# Substitutions in a nanobody against a cupin domain protein

The target, a cupin domain-containing protein from Burkholderiales: MAQKHLEPGTKMNLSPLGIALGAARTTAVVKGRQLEVVRIVLLAGKRMKEHHVPGEMTVHCLEGCIEFQTPQTLHVLEPGDFVHLEAAAPHALHALKDSSALVTIVIGSV

The starting binder, a nanobody (VHH): QVQLVESGGGLVQAEGSLRLSCLVSGDVKDYGVLGWYRQAPGKQREFVARITSSDTISYADSVRGRFTISKDNSKKTLYLQMGSLQPEDTAVYYCRLITRDDYWGQGTQVTVSS

Predicted complex (target, then binder):
């Protein structure tokens, strides 16, 4: 493995991990100047307590089932569901099943 | 050990109503989300409505305002009240319990005639 992150201009397959999910770990996919992309892995029962990030973010559920708490409501994310959060929006996660999701975070200035 | 049994499906005219029931039997120990899904012939199964353990309810856009999900914990029963039914609602309706393990019912046919 020559690189930890995806090189600009190249492709990576980000399909559900399937049977490999139980042994998988959260990995950074892209670490650019203006954005970061992470595949998060949350095994059944795992929680991420309420927090926020400074930039805008998206969450795209790839597999499993994740309870995604915002101030407005509790979303249940299934594969294919997509959520956009404004900068600094509070959120929490709770995996009902072994899950992975693709998270994109704005990290660059303006 | 956990079983879900749907009932209440049938043939109904457009603009009619039906109430589906789902009896949850067995020893349910895990935190869970209860929901209804449906599958029309030749289509993928789609979400209809769900209720979380904290009683947060959500609906698919296509049924919001016409369908009402509820549960009776003492009877271990999940309900779907379907009103203003249209031919597009024709499908097999499945009850689902989401825990560490997925549990599905066998389904109940709903057919809406014009």
């Amino acid at each position: 493995m020559a690189q930890k992150h995806l090189e600009p201009g190249t492709k990576m397959n980000l399909s559900p991990l399937g049977i490999a999910l139980g042994a998988a770990r959260t990995t950074a996919v892209v670490k650019g100047r203006q954005l970061e992309v992470v595949r998060i892995v949350l095994l059944a029962g795992k929680r991420m307590k309420e927090h926020h990030v400074p930039g805008e973010m998206t969450v795209h559920c790839l597999e499993g089932c994740i309870e995604f708490q915002t101030p407005q409501t509790l979303h249940v994310l299934e594969p294919g569901d997509f959520v956009h959060l404004e900068a600094a929006a509070p959120h929490a996660l709770h995996a009902l099943k072994d899950s992975s999701a693709l998270v994109t975070i704005v990290i660059g200035s303006v | 050990q956990v079983q879900l049994v749907e009932s209440g499906g049938g043939l109904v005219q457009a603009e009619g109503s039906l109430r589906l029931s789902c009896l949850v039997s067995g020893d349910v120990k895990d935190y869970g989300v209860l929901g209804w899904y449906r599958q029309a012939p030749g289509k993928q199964r789609e979400f209809v409505a769900r209720i979380t353990s904290s009683d947060t309810i959500s609906y698919a856009d296509s049924v919001r305002g016409r369908f009402t999900i509820s549960k009776d914990n003492s009877k271990k029963t999940l309900y779907l009240q379907m009103g203003s039914l249209q031919p597009e609602d024709t499908a097999v309706y499945y009850c689902r319990l989401i825990t560490r393990d997925d549990y599905w019912g066998q389904g109940t046919q709903v057919t809406v005639s014009s």

The target site comprises E67, L74, V76 and H94 on strands, and A44, C65, E78, L96 and K97 in loops. Numbering runs sequentially along each chain, without an antibody scheme, so the binder's R96 and the target's L96 share a number.

All structures and binding effects here come from computation, not experiment. Each round changes the working design, the best so far, and is judged against it.

## Round 1: Y31F and R96N

Q: Do Y31F and R96N together leave predicted binding better or worse?

A: Far worse, with no reliable pose. The binder's Y31, in CDR1, has no lasting target contact, whereas its R96, in CDR3, forms a salt bridge with target E78. Short, neutral asparagine cannot replace that charge pair. This makes R96N the likelier cause, though the substitutions are not tested separately.

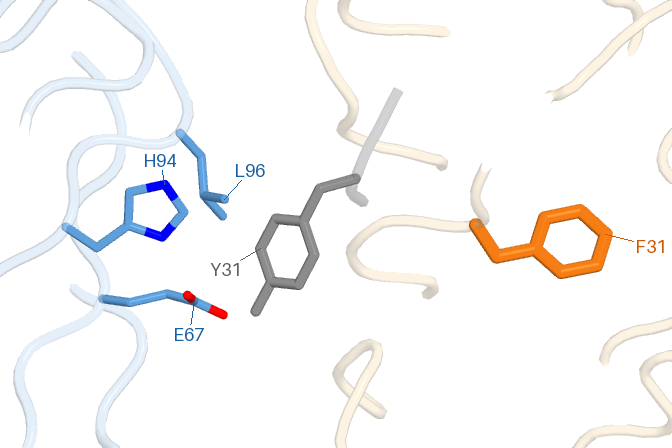
Y31F on the earlier design's pose, with the old side chain gray, the new one orange and target E67, H94 and L96 blue. Only one of the repeated predictions is pictured each time, with dashes for its possible hydrogen bonds; some don't hold up in repeat predictions, and the text doesn't count them.

## Round 2: V33F and T52A

Q: Would you expect V33F with T52A to destabilise the complex?

A: Yes, it is predicted to be much less stable, and no convincing pose emerges. The binder's V33 rests against target L96, and its T52, in CDR2, against target L74. Phenylalanine may crowd the first spot, while alanine may leave a gap at the second. Either could be responsible.

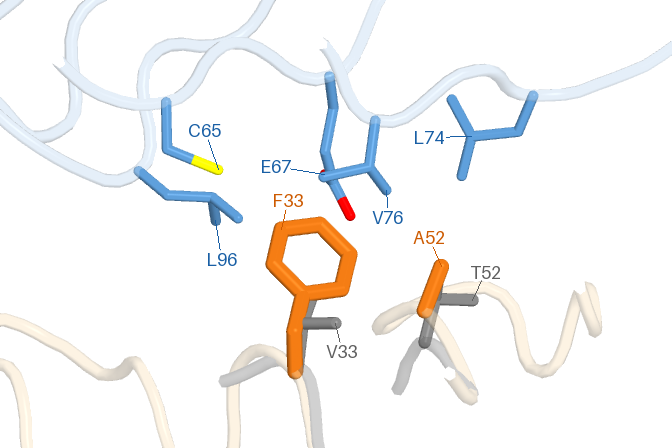
V33F and T52A on the earlier design's pose, near target E67, L74, V76 and L96.

## Round 3: V33K

Q: If we make V33K, do we lose predicted affinity?

A: Yes, predicted affinity falls sharply, and the binder's placement becomes uncertain. Lysine puts a long, charged side chain where valine meets the target's nonpolar L96. Target E67 is nearby, but any attraction to it apparently fails to compensate for the poorer fit.

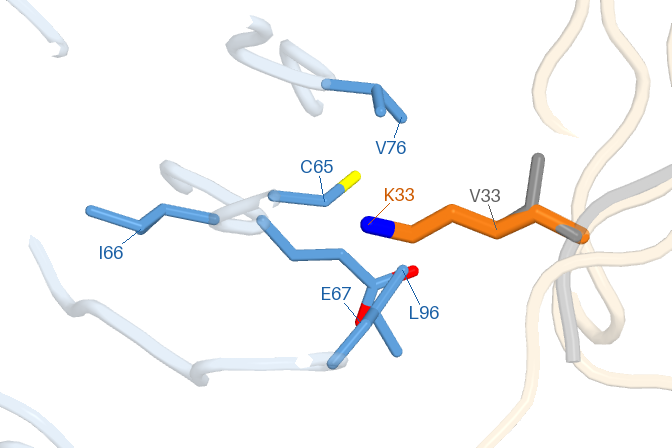
V33K on the earlier design's pose, near target C65, E67, V76 and L96.

## Round 4: S54M and I98Y

Q: Could S54M with I98Y boost predicted binding?

A: No, they are expected to reduce it greatly, leaving no dependable pose. The binder's S54, in CDR2, only grazes target L74, but its I98, in CDR3, nestles against target C65, L96 and K97. A tyrosine ring may be too large there, although methionine could share the blame.

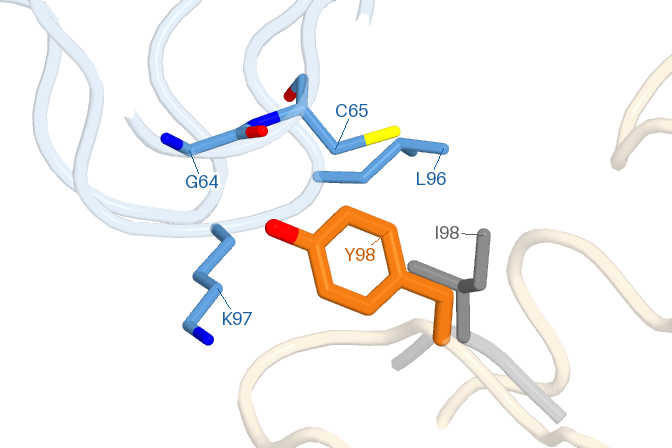
I98Y beside target G64, C65, L96 and K97.

## Round 5: T52D

Q: Is the binder predicted to bind better or worse with T52D?

A: Far worse, and it finds no clear position on the target. Aspartate removes threonine's methyl group and sets a negative charge against target L74, close to the acidic target E67. Lost nonpolar packing and charge repulsion are both plausible causes.

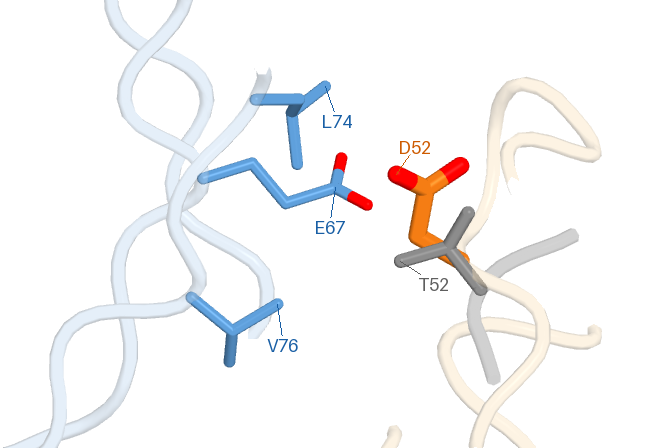
T52D beside target E67, L74 and V76.

## Round 6: Y31F and S58Q

Q: Would you expect Y31F with S58Q to destabilise the complex?

A: No, the modelled complex is stabilised. Binder position 31 still makes no lasting contact. In CDR2, however, the longer Q58 hydrogen-bonds to the backbone of target L74, which serine did not.

Other contacts shift too. The binder's S53 gains side-chain and backbone hydrogen bonds to target E67. Its framework Y37 loses a hydrogen bond to target E78, its R50 loses a salt bridge to the same residue, and its T56 loosens from target L74. S58Q has the more visible role, but the credit belongs to the pair, and both enter the working design.

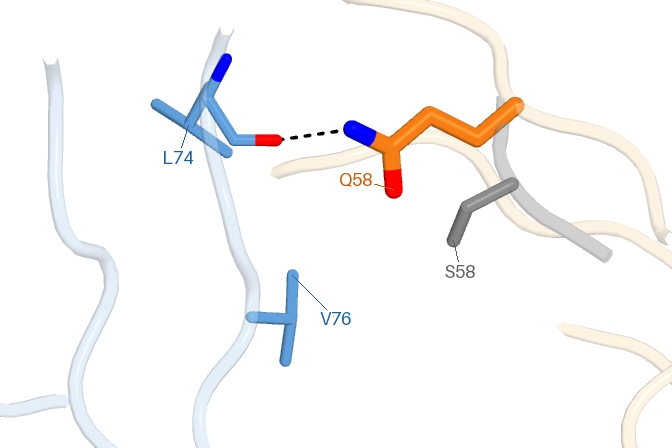
S58Q beside target L74 and V76.

## Round 7: V33I

Q: If we make V33I, do we lose predicted affinity?

A: No, we are predicted to gain it. Isoleucine keeps valine's contact with target L96 and also reaches target E67 and V76. Its extra carbon seems to fill spare room without the bulk of phenylalanine or the charge of lysine. V33I joins the working design.

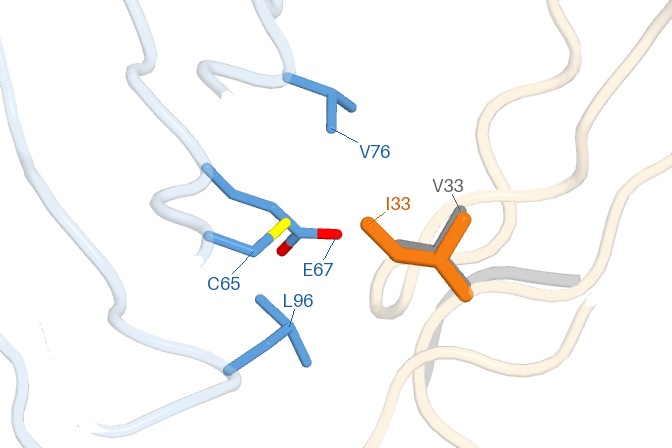
V33I among target C65, E67, V76 and L96.

## Round 8: S53T and T56I

Q: Could S53T with T56I boost predicted binding?

A: No, computed binding stays about level. In the binder's CDR2, S53 hydrogen-bonds to target E67 and H94. Threonine keeps the bonds to E67 and packs against target E67, H94 and L96, but loses the bond to H94. The binder's I56 sits more snugly on target L74, and its I98 gains contact with target L96. Gains and losses may cancel, and neither substitution is kept.

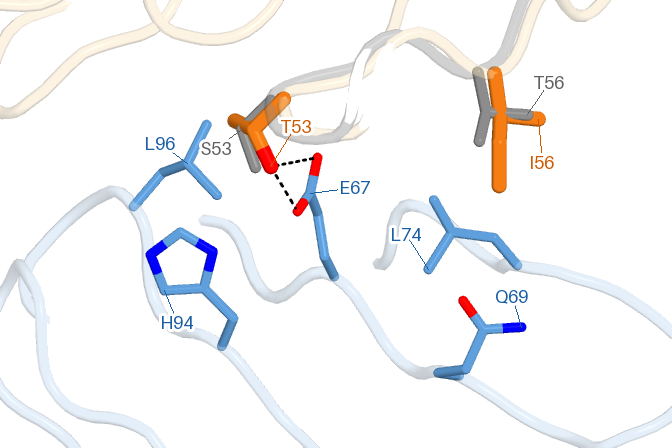
S53T and T56I near target E67, L74, H94 and L96.

## Round 9: R96Y

Q: Does R96Y make predicted binding better or worse?

A: Far worse. The binder's R96 pairs with target E78, while tyrosine holds no persistent contact at all. This lone substitution points to a need for arginine's reach and positive charge, and supports the suspicion about R96N in round 1.

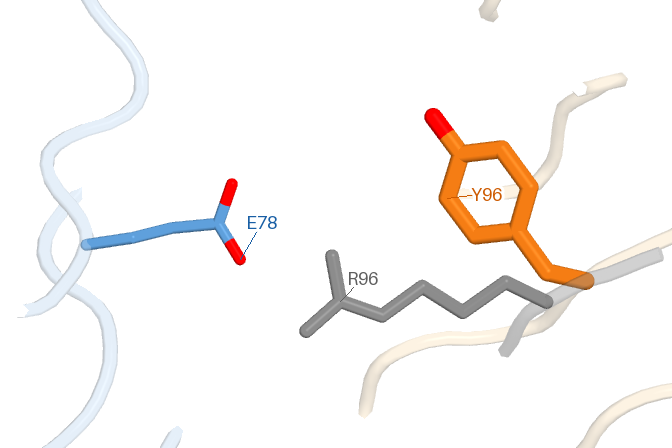
R96Y beside target E78.

## Round 10: T56K

Q: Would you expect T56K to destabilise the complex?

A: No, its predicted stability stays about the same. The binder's T56 only brushes target L74, and lysine lies against it more fully, presumably through its hydrocarbon stem. As in round 8, more packing here brings no clear benefit. The working design keeps threonine.

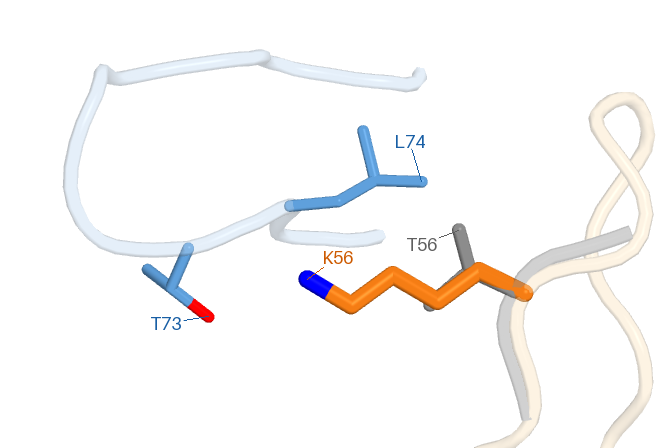
T56K beside target T73 and L74.

## Round 11: I33V and S53T

Q: If we make I33V and S53T, do we lose predicted affinity?

A: Yes, predicted affinity falls. Valine at binder position 33 keeps target L96 but gives up target E67 and V76. The binder's T53 again bonds to target E67 and not to H94. Undoing round 7 probably explains the decline, though S53T may contribute.

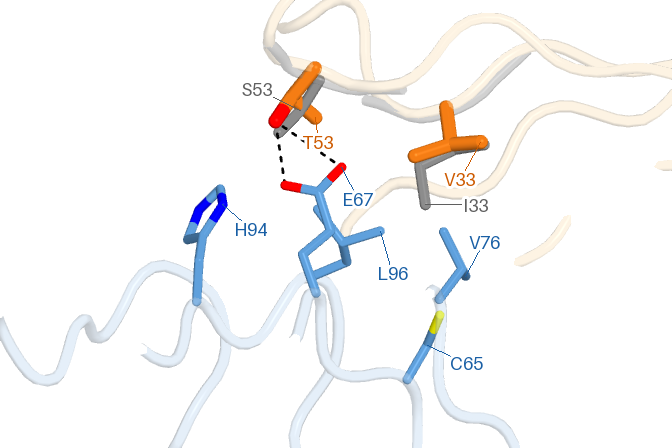
S53T and I33V near target E67, V76, H94 and L96.

## Round 12: R100L

Q: Could R100L boost predicted binding?

A: No, it is predicted to reduce binding greatly. At this CDR3 position, both arginine and leucine lie against target A44, so the contacts do not explain the loss. Arginine's charge may matter, given that target D98 is nearby, but this is conjecture.

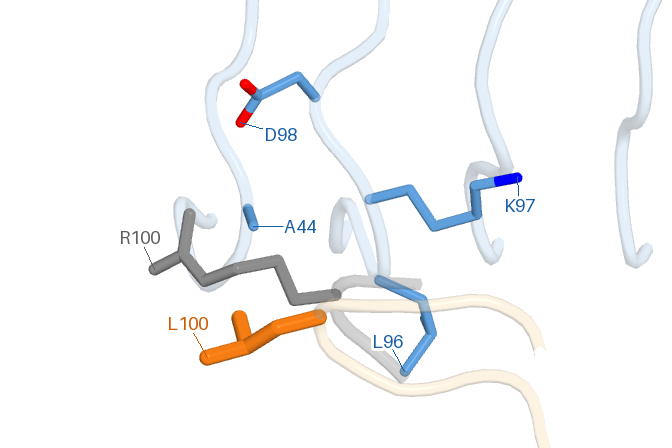
R100L near target A44, L96, K97 and D98.

## Round 13: I33V and T99V

Q: With I33V and T99V, is predicted binding better or worse?

A: Far worse. The binder's V33 touches target E67 and L96 but misses V76, while its I98 gains contact with target L96. In CDR3, V99 skims target L96 and K97 just as threonine does. The drop exceeds that of round 11, which hints that T99V adds a cost the contacts do not reveal.

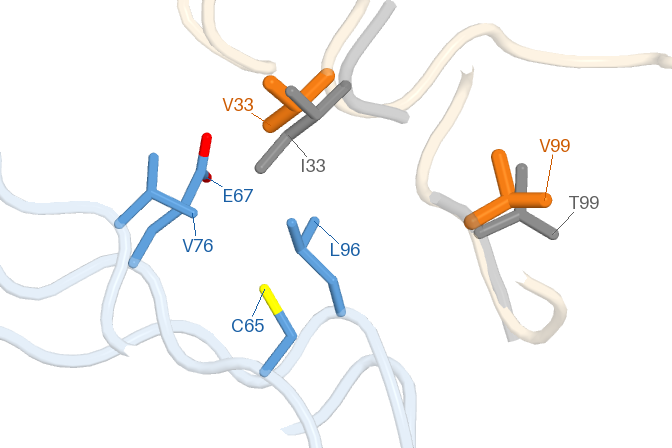
I33V and T99V, with target C65, E67, V76 and L96.

## Round 14: R50I and D102Y

Q: Would you expect R50I with D102Y to destabilise the complex?

A: Yes, it is predicted to be strongly destabilised, with no trustworthy pose. The binder's R50, in CDR2, lies against target V76, which the shorter isoleucine may not reach. Its D102, in CDR3, forms a salt bridge with target K97. Tyrosine would relieve an awkward closeness to the like-charged target E78, but cannot keep that bridge. The two effects cannot be separated.

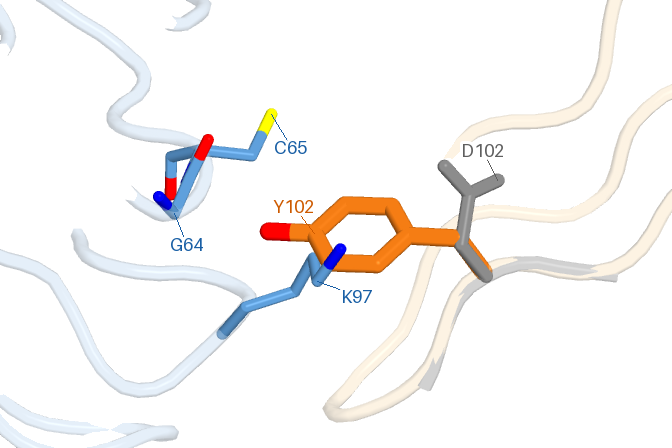
D102Y on the earlier design's pose, near target G64, C65 and K97.

## Round 15: T56V and T99Y

Q: If we make T56V and T99Y, do we lose predicted affinity?

A: No, predicted affinity rises. The binder's V56 settles against target L74, its Y99 only brushes target L96, and its R100 gains a backbone-to-backbone hydrogen bond with that same L96. Isoleucine and lysine at position 56 also reached L74 without a clear gain, so packing alone is a weak explanation. A subtle adjustment of CDR3 may help, but neither substitution is isolated. Both enter the working design.

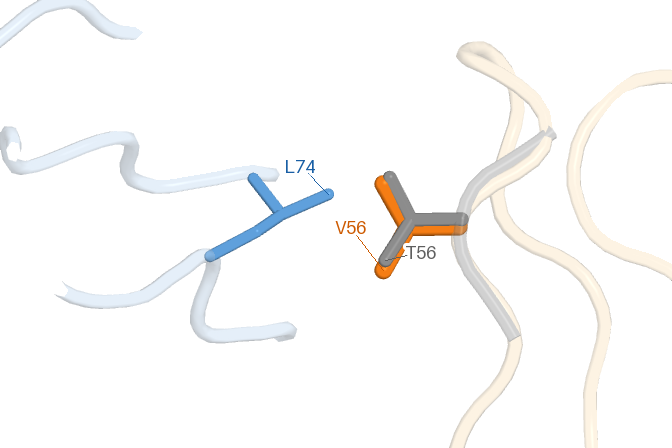
T56V beside target L74.

## Round 16: I98Y

Q: Could I98Y on its own boost predicted binding?

A: No, it is expected to weaken binding severely, and the pose again becomes unreliable. In the working design, the binder's I98 fits against target C65 and K97. Tyrosine is damaging even without the S54M of round 4, which suggests that this space suits a compact aliphatic side chain.

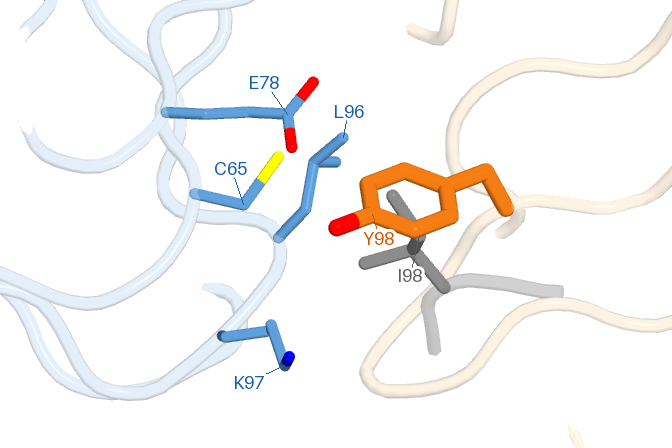
I98Y near target C65, E78, L96 and K97.

## Round 17: I33N

Q: Does I33N leave predicted binding better or worse?

A: Worse. Asparagine hydrogen-bonds to target E67 and still touches target L96, but loses isoleucine's packing against target E67 and V76. The binder's V56 also slips off target L74, while its I98 gains contact with target L96. The new hydrogen bond apparently does not repay the lost nonpolar fit, so isoleucine stays.

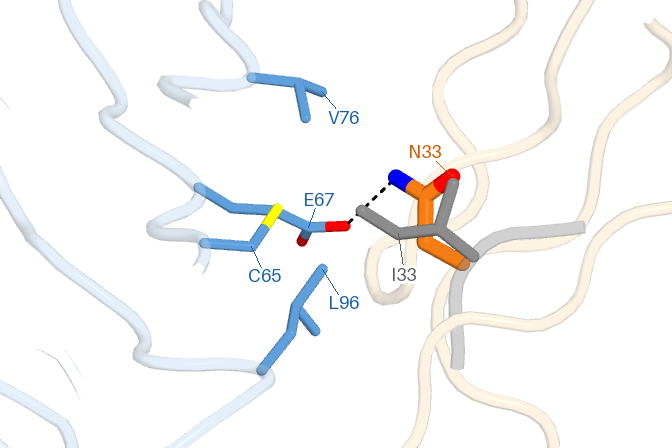
I33N among target C65, E67, V76 and L96.

## The resulting design

The best design overall comes from round 15 and carries Y31F, V33I, T56V, S58Q and T99Y. It is predicted to bind far better than the starting nanobody, with a confidently modelled interface.

Its sequence: QVQLVESGGGLVQAEGSLRLSCLVSGDVKDFGILGWYRQAPGKQREFVARITSSDVIQYADSVRGRFTISKDNSKKTLYLQMGSLQPEDTAVYYCRLIYRDDYWGQGTQVTVSS

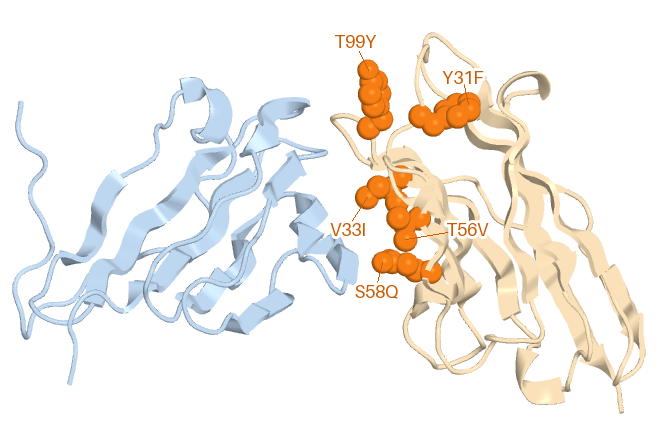
The whole final complex, with the target pale blue, the binder pale orange and side chains that differ from the start as orange spheres.

## What this target wants from a binder

The predictions favor medium-sized, branched nonpolar side chains at binder positions 33 and 98. Isoleucine suits both, meeting target E67, V76 and L96 from the first and target C65 and K97 from the second. They argue against lysine, asparagine or a return to valine at 33, probably against phenylalanine there too, and against tyrosine at 98.

They also favor keeping the binder's R96 paired with target E78, and its R100 beside target A44. The binder's D102, paired with target K97, and R50, against target V76, look worth preserving, though they are only tested together.

Along the target's strands, the models favor an uncharged threonine at binder position 52, a small hydroxyl side chain at 53 for target E67 and H94, and a glutamine at 58 that reaches the backbone of target L74. Position 56 is more tolerant, and the support for V56, Y99, F31 and Q58 comes only from paired substitutions. Above all, the predictions warn against setting charges on the target's nonpolar patch, crowding it with rings, or removing the charged partners of its E78 and K97.